# Side-chain changes in a minibinder against histidine triad nucleotide-binding protein 1-like protein

The target is histidine triad nucleotide-binding protein 1-like protein.

Target sequence: MILRKILTHTQPFINHKHLIPPAVNIVRYKTSEVEKAQTASKDKQQTTIFDKIISKEIPADIIYEDDKCLAFNDVNPQAPVHFLVIPKQRIPMLDSVKDSDKDIMAELVLRAQKLAKERLPNGYRLVINNGKQGCQSVYHLHIHILGGRQLGWPPG

Starting binder: SISLSPEEEALMEAAAEAWSEETGKPLVFHLEDGKYVSLEDQYIIAGFRKRIAEDPAFRERVLRRVRQ

Here is the predicted structure of the unmutated complex.
């Protein structure tokens, strides 16, 4: 008589790990209404995902970093090469830039140019989205660098 | 939102554990219906894909965790 092993459960959900190690959790989806209520008491300043990348709270596909700037690939690329250059200093949008910020703005543009010259010798485009109609979705100043194909004209 | 294969989901879970071990900080994914819904999760996945590809020591730590 051959005893068959009963396999009661052989599908380790990745979800099982949320019960044991604190490093990985399955988090309930929060609605935008709940997030608005929670951030109402913190409305003076909101941490963005780019702040988390700067602080190394989360990883990213980082391609350059110094004391002033960080560059990483966009996760929704609109061209064969699409990366972002951001200040480590928190500046929420282009409209927030003051004359006293001219040195960091120059650093950002020059860094974007140096990275683009290396990676995109056949041409590229820099884009800064500002505000709602400019399609800004993360309110931490960032320069898009796009290239690696023929880009269209006009933009937008 | 993105969906991963079961194999890559296991890699991302193991990578998150290895990352949290070396940084001392928890890493949280945000799933709905088995999909990674947040822009934050997409950056995490991109970062781990790069590091698994380019860092042999990290890759071995990840693979060891997956084999368990």
């Amino acid at each position: 008589m051959i005893l068959r092993k009963i396999l009661t459960h052989t599908q380790p959900f990745i979800n099982h790990k949320h019960l044991i190690p604190p490093a990985v959790n399955i988090v309930r989806y929060k609605t935008s209404e709940v997030e608005k209520a929670q951030t109402a008491s913190k409305d003076k300043q909101q941490t963005t995902i780019f702040d988390k990348i700067i602080s190394k709270e989360i990883p990213a596909d980082i391609i350059y970093e110094d004391d002033k700037c960080l560059a990483f690939n966009d996760v929704n690329p609109q061209a064969p090469v699409h990366f972002l250059v951001i200040p480590k200093q928190r500046i929420p949008m282009l409209d927030s830039v003051k004359d006293s910020d001219k040195d960091i703005m120059a650093e950002l543009v020059l860094r974007a140019q140096k990275l683009a010259k290396e990676r995109l010798p056949n041409g590229y485009r820099l884009v800064i989205n500002n505000g709602k109609q400019g399609c800004q979705s993360v309110y931490h100043l960032h320069i898009h660098i796009l290239g690696g194909r023929q880009l269209g004209w006009p933009p937008g | 939102s993105i969906s991963l294969s079961p194999e890559e989901e296991a890699l991302m879970e193991a990578a998150a554990e290895a990352w949290s071990e070396e940084t001392g900080k928890p890493l949280v994914f945000h799933l709905e219906d088995g999909k990674y819904v947040s822009l934050e999760d997409q950056y995490i996945i991109a970062g781990f894909r790069k590091r698994i590809a380019e860092d042999p020591a990290f890759r071995e730590r990840v693979l060891r965790r997956v084999r368990q």

Every structure and binding effect here is computed, and nothing has been measured.

## Binder helix 2 and its neighbours

The first variant combines Ala16Ile and Phe48Arg. Binder Ala16, in helix 1, has no steady target contact, while Phe48, in helix 2, rests against target Pro59. The predicted effect is much weaker binding. The variant cannot be placed reliably on the target, so there are no new contacts to read. A charged arginine may suit the nonpolar proline ring poorly, but the bulkier Ile16 could also be responsible. The starting design remains the current lead.

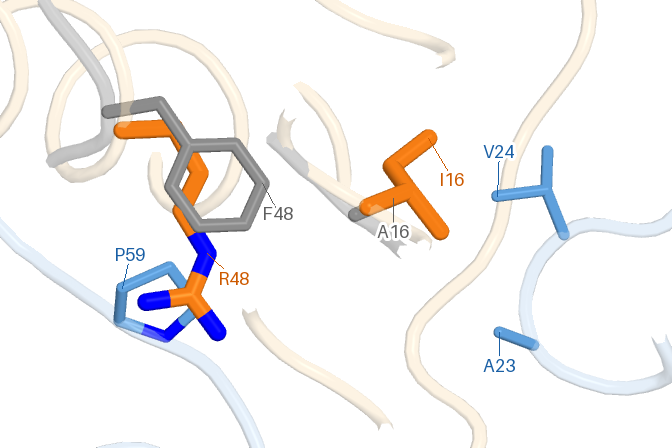
Ala16Ile and Phe48Arg laid onto the earlier pose near target Ala23, Val24 and Pro59, with old side chains gray, new ones orange and target residues blue. Dashes in these pictures mark polar contacts in a single prediction; some don't hold up in repeat predictions, and the text doesn't count them.

Next come Glu9Thr and Lys50Met. Binder Glu9, in helix 1, has no steady partner. Lys50, in helix 2, lies against target Asp61, forms a salt bridge with it and hydrogen-bonds to the Ile62 backbone. The predicted binding outlook is neutral, and neither change is kept. Met50 still touches Asp61 in a shifted pose but loses both polar bonds. These may add little net stability, as often happens where water competes for them.

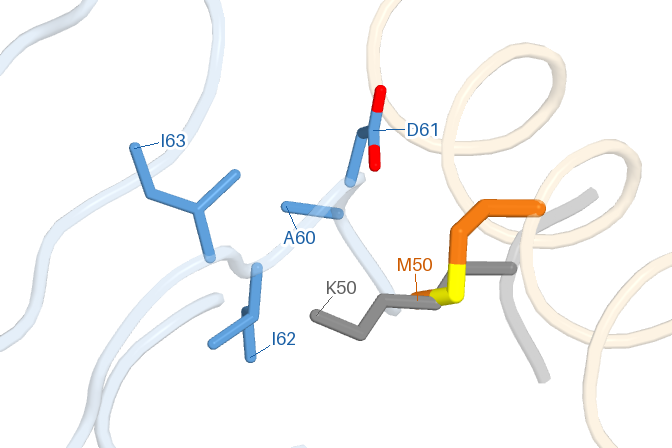
Lys50Met beside target Ala60, Asp61, Ile62 and Ile63.

Glu17Gln is paired with Tyr43Ala. Binder Glu17, in helix 1, grazes target Ala23 and Val24, while Tyr43, in helix 2, sits against target Ile49, Phe50, Ile53, Phe72 and Val75. This variant's predicted binding falls far below the current lead's. Ala43 only skims the target, and binder Leu39 loses target Ile49. Gln17 settles against target Val24 and new hydrogen bonds to the target backbone appear elsewhere, but these apparently cannot replace a ring covering a hydrophobic patch.

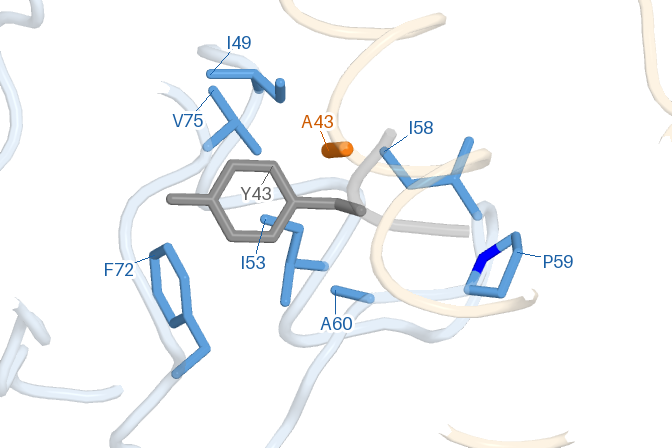
Tyr43Ala among target Ile49, Ile53, Ile58, Pro59, Phe72 and Val75.

Trp19Tyr and Phe48Leu both shrink an aromatic residue. Binder Trp19, in helix 1, covers target Ile58 and Pro59, and Phe48 shares that proline. With both changes, affinity is predicted to rise, and this variant becomes the current lead. The pose shifts, both positions keep their nonpolar partners, and Tyr19 adds a hydrogen bond to the backbone of target Lys56. That bond is a plausible source of the gain, although leucine may also fit better at position 48.

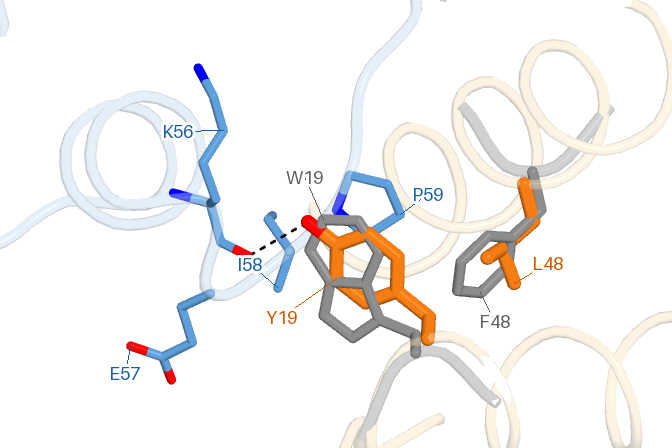
Trp19Tyr and Phe48Leu by target Lys56, Ile58 and Pro59, with the old binder laid onto the new pose.

## Helix 3, the binder loop and the area around target Val75

Arg64Glu and Arg67Met remove two positive charges from binder helix 3, where neither arginine has a steady target contact. The predicted effect is that binding gets neither stronger nor weaker, so the current lead stands. The replacements also stay out of contact, which probably explains the tolerance. In the shifted pose, binder Glu17 meets target Ile26 and binder Leu27 makes a backbone hydrogen bond with target Val27, without evident benefit.

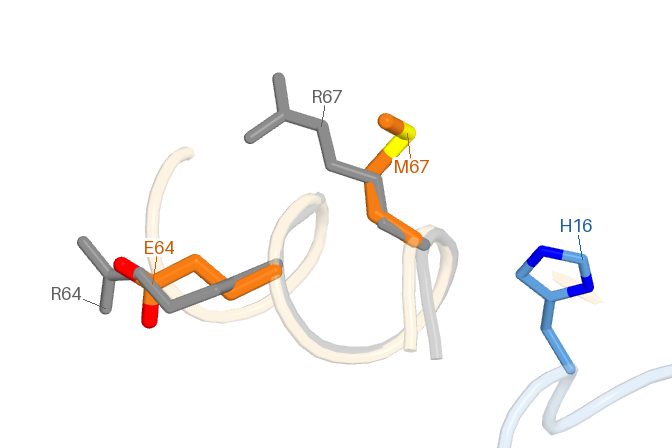
Arg64Glu and Arg67Met with target His16, the old binder laid onto the new pose.

The next variant carries Ala16Phe and Gln42Ala. In the current lead, binder Ala16 touches target Ile26, and Gln42, in helix 2, touches target Val75. The computed binding outlook is neutral, and both changes are dropped. Each position keeps its partner as the pose moves, and binder Glu17 also reaches Ile26. These contacts seem tolerant of side-chain size, although opposing effects could be cancelling.

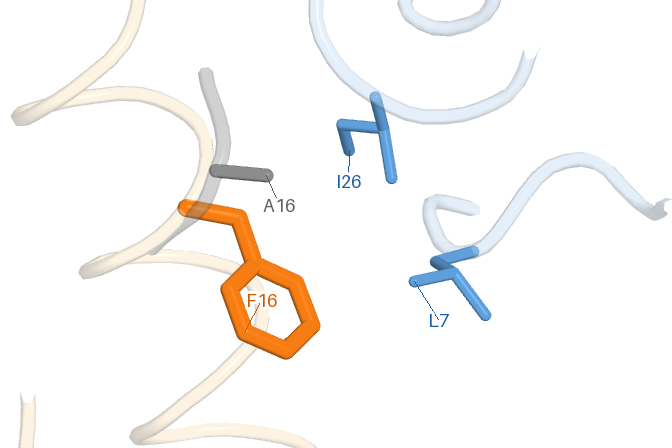
Ala16Phe near target Leu7 and Ile26.

Phe29Asn comes with Gly47Tyr. Binder Phe29, in the loop, leans on target Ile26, while Gly47, in helix 2, lightly touches target Pro59, Ala60 and Asp61. In predicted binding, the variant underperforms the current lead by a wide margin. Asn29 retains Ile26 and Tyr47 meets Pro59, but the pose shifts: binder Tyr19 and Leu27 lose target Ile58, and Tyr19 loses its bond to target Lys56. A large ring replacing glycine may push the binder out of position, though losing Phe29 could matter too.

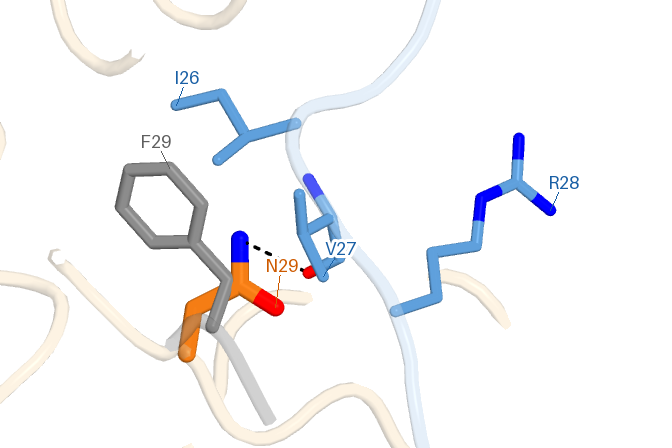
Phe29Asn near target Ile26, Val27 and Arg28, with the old binder laid onto the new pose.

Leu31Ile and Tyr43Gly follow. Binder Leu31, in the loop, lies against target Arg28, and Tyr43 still covers its hydrophobic patch. Should the binder carry both, its affinity is expected to fall sharply. No dependable bound arrangement emerges. Glycine removes the ring and tends to destabilize helices, so Tyr43Gly is the likelier cause, in line with the Tyr43Ala variant. Neither variant isolates that position, however.

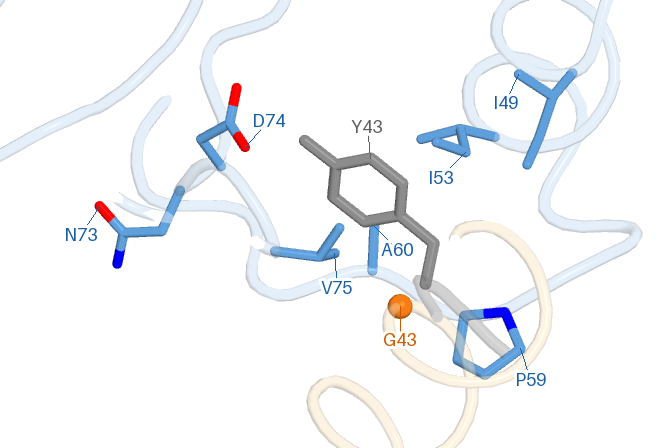
Tyr43Gly with target Ile49, Ile53, Pro59 and Val75.

Val28Ile and Ala46Ile each add nonpolar bulk. Binder Val28, in the loop, brushes target Val27 and Tyr29, while Ala46, in helix 2, just reaches target Asp61 and Val75. The predicted effect is weaker binding, so the current lead is unchanged. Ile46 sits more fully against Val75, but Ile28 has no steady contact in the shifted pose, and binder Lys50 loses its hydrogen bond to target Ile62. The Lys50Met variant lost that bond without penalty, so a poorer overall fit seems a better explanation.

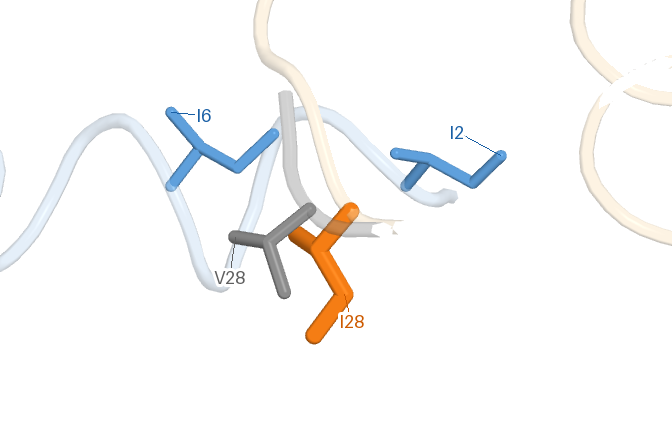
Val28Ile with target Ile2 and Ile6, the old binder laid onto the new pose.

Ser38Glu and Gln42Lys introduce opposite charges around the start of binder helix 2. Ser38, in the loop, has no steady target contact, and Gln42 rests on target Val75. The predicted binding outlook is positive, making this variant the current lead. The pose adjusts, and Lys42 keeps Val75 while hydrogen-bonding to target Asn76. Lysine plausibly suits this spot because its carbon chain can lie on the valine while its amine reaches a polar partner. Glu38 finds no steady target partner but might stabilize the helix, so the credit cannot be divided.

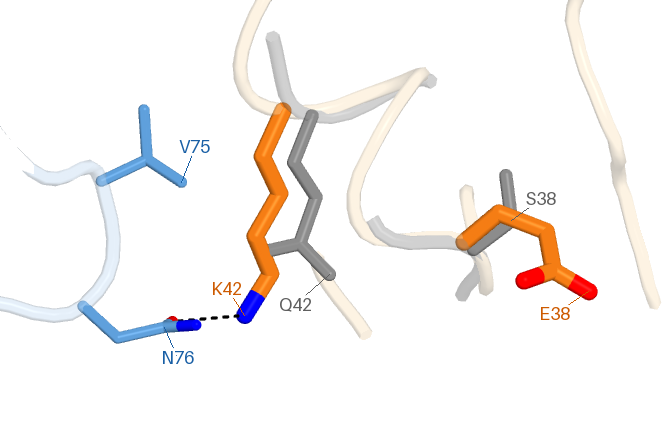
Gln42Lys and Ser38Glu with target Val75 and Asn76.

## The loop, helix 1 and the target's N-terminal region

Glu9Gln and Val37Thr alter binder helix 1 and the loop, at positions with no steady target contact. The variant's modelled binding parallels the current lead's, and it is not carried forward. After a shift in pose, Gln9 grazes target Arg28 and Thr37 remains out of contact. So light a touch is probably worth little.

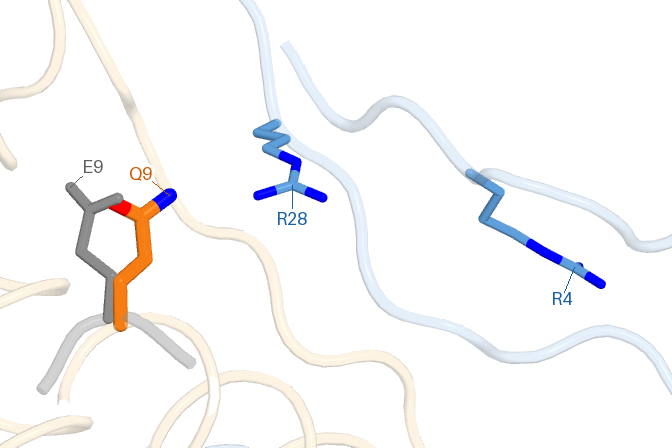
Glu9Gln near target Arg4 and Arg28.

Val37Thr appears again, now with Ala57Glu in binder helix 3. Neither original residue engages the target consistently. With this pair, affinity is expected to hold steady, and the current lead stays. The new side chains make no steady contact either, which suggests that both positions tolerate added polarity because they lie outside the interface.

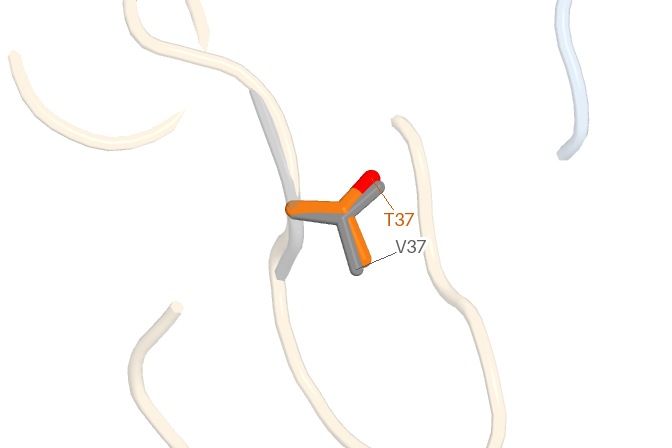
Val37Thr with the old binder laid onto the new pose and no target residue close enough to draw.

His30Asn and Glu32Asp shorten two residues in the binder loop. His30 has only a glancing contact with target Tyr29, and Glu32 has no steady partner. The predicted effect is that binding gets much weaker. The pose shifts, yet Asn30 still brushes Tyr29 and Asp32 remains unengaged, so the contacts do not explain the loss. An altered loop shape is one possibility.

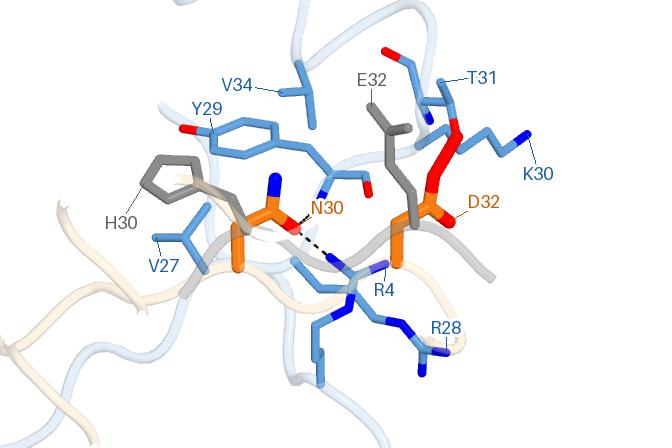
His30Asn and Glu32Asp near target Val27, Arg28, Tyr29 and Lys30.

Glu9Gln returns alongside Glu13Arg, both in binder helix 1. Glu9 has no steady contact, whereas Glu13 forms a salt bridge with target Arg28. The binding outlook is predicted to be neutral, and neither change is retained. In the shifted pose, neither new residue holds a target contact. The salt bridge therefore looks dispensable, perhaps because it is exposed to water.

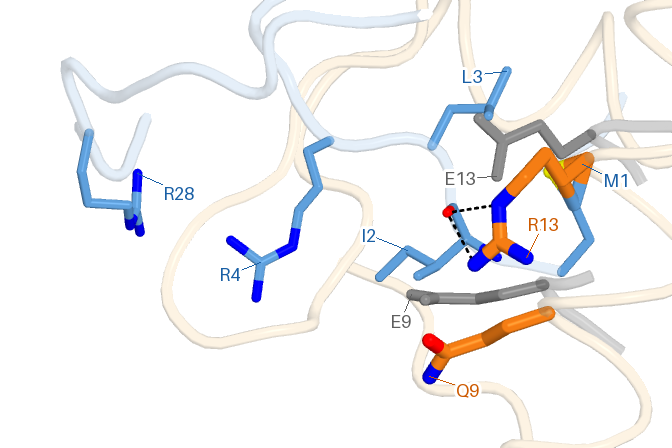
Glu13Arg and Glu9Gln near target Met1, Ile2, Arg4 and Arg28.

Phe29Glu and Leu31Asn make two hydrophobic residues of the binder loop polar. In the current lead, Phe29 skims target Leu3, and Leu31 skims target Ile6 and Leu7. This variant's predicted binding underperforms the current lead's. The pose moves, leaving Glu29 just touching target Lys52 and Asn31 without a partner. Binder Glu9 gains target Ile2, but binder Leu27 loses target Pro59. The original side chains may help position the loop despite their light contacts.

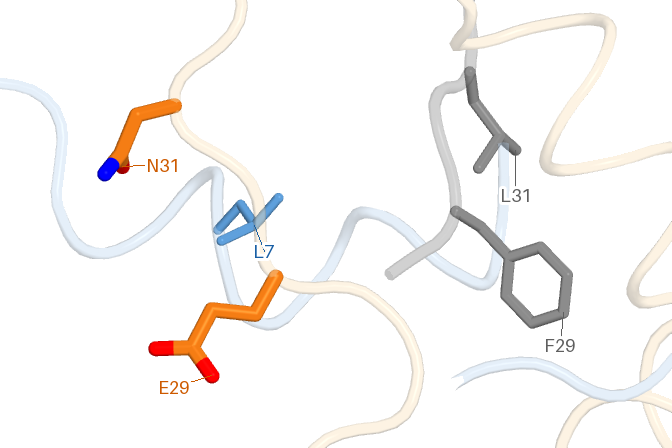
Phe29Glu and Leu31Asn with target Leu7, the old binder laid onto the new pose.

## The surface around target Ile58 and Pro59

Tyr19Asn is combined with Ile44Met. Binder Tyr19 and Ile44, the latter in helix 2, both press against target Ile58 and Pro59, and Tyr19 also bonds to the backbone of target Lys56. Should the binder carry both changes, its affinity is predicted to fall. Met44 keeps both partners in a shifted pose, while Asn19 retains only a faint touch on Pro59. Asparagine is probably too short and polar to replace the tyrosine, though methionine may contribute to the loss.

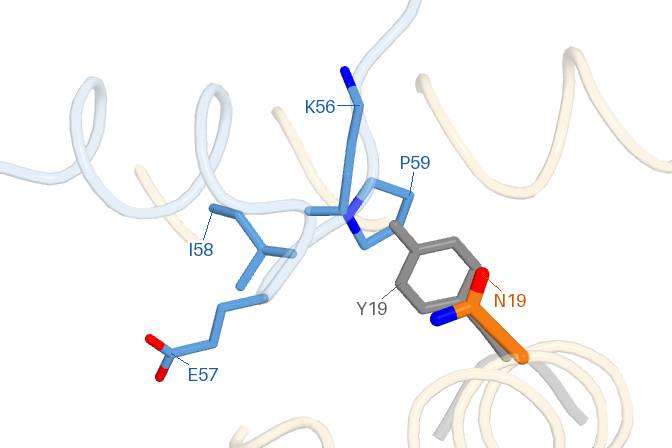
Tyr19Asn beside target Lys56, Glu57, Ile58 and Pro59.

Glu13Lys and Tyr19Asp both sit in binder helix 1. Glu13 pairs with target Arg28, and Tyr19 engages target Lys56, Ile58 and Pro59. The predicted effect is far weaker binding. Lys13 trades the salt bridge for contact with target Ile2, and Asp19 hardly reaches Pro59. Since the Glu13Arg variant tolerated a similar charge reversal, Tyr19Asp is the likelier cause. It removes both ring and hydrogen bond and puts a charge beside a nonpolar surface.

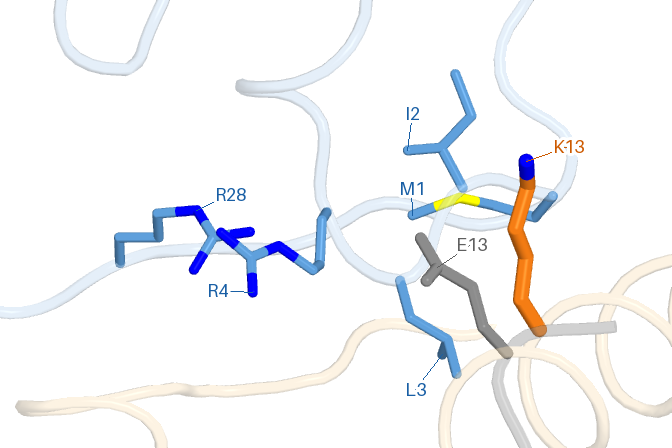
Glu13Lys near target Met1, Ile2, Leu3, Arg4 and Arg28.

Ile44Leu and Leu48His change neighbouring turns of binder helix 2. Ile44 contacts target Ile58 and Pro59, and Leu48 contacts Pro59. The predicted binding outlook is strongly negative. His48 keeps Pro59, but Leu44 only grazes it, and binder Leu27 loses both target residues as the pose shifts. New contacts from binder Lys25 to target Ser55 and Lys56, and from binder Val28 to target Ile58, do not compensate. This cluster seems sensitive to shape, polarity or both.

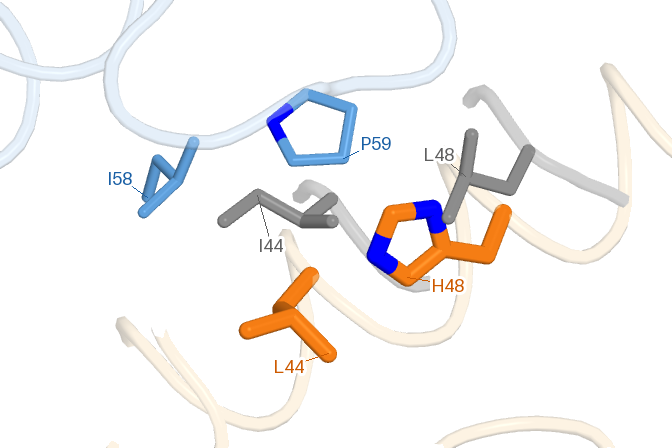
Ile44Leu and Leu48His with target Ile58 and Pro59.

## The interface as a whole

The best design overall carries Trp19Tyr, Ser38Glu, Gln42Lys and Phe48Leu. It is predicted to bind far better than the starting design, and its interface is modelled with confidence.

Final binder: SISLSPEEEALMEAAAEAYSEETGKPLVFHLEDGKYVELEDKYIIAGLRKRIAEDPAFRERVLRRVRQ

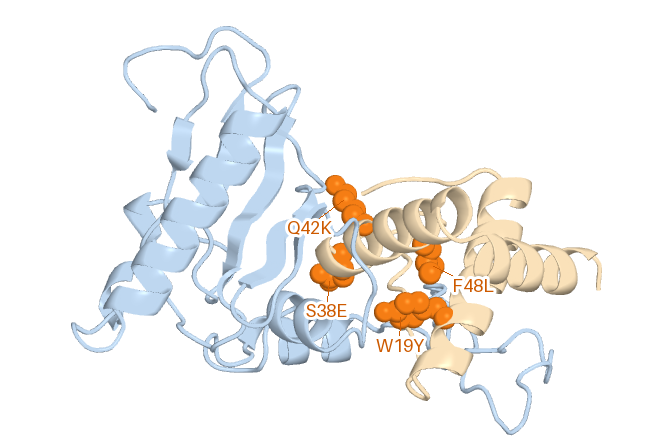
The final complex, with the target pale blue, the binder pale orange and side chains that differ from the start as orange spheres.

The predictions favor a binder that covers two neighbouring hydrophobic surfaces. Target Ile49, Phe50, Ile53, Phe72 and Val75 call for a large aromatic residue such as binder Tyr43, with Leu39 alongside. Target Ile58 and Pro59 suit a closely fitted cluster of binder Tyr19, Leu27, Ile44 and Leu48.

Both improved variants add a hydrogen bond while preserving a nonpolar contact: binder Tyr19 reaches the backbone of target Lys56, and binder Lys42 reaches target Asn76. Each comes with a second change, so its individual benefit is an inference. The salt bridges from binder Glu13 and Lys50 appear replaceable, while the one from binder Glu40 to target Lys52 is untested. Binder positions 9, 37, 57, 64 and 67 tolerate the substitutions tried.

On the evidence of these paired changes, the predictions disfavor very small residues at binder position 43, short polar ones at 19, arginine or histidine at 48, and possibly extra bulk at 46 and 47. They also favor keeping Phe29 and its loop neighbours, where even lightly contacting residues may help seat the binder.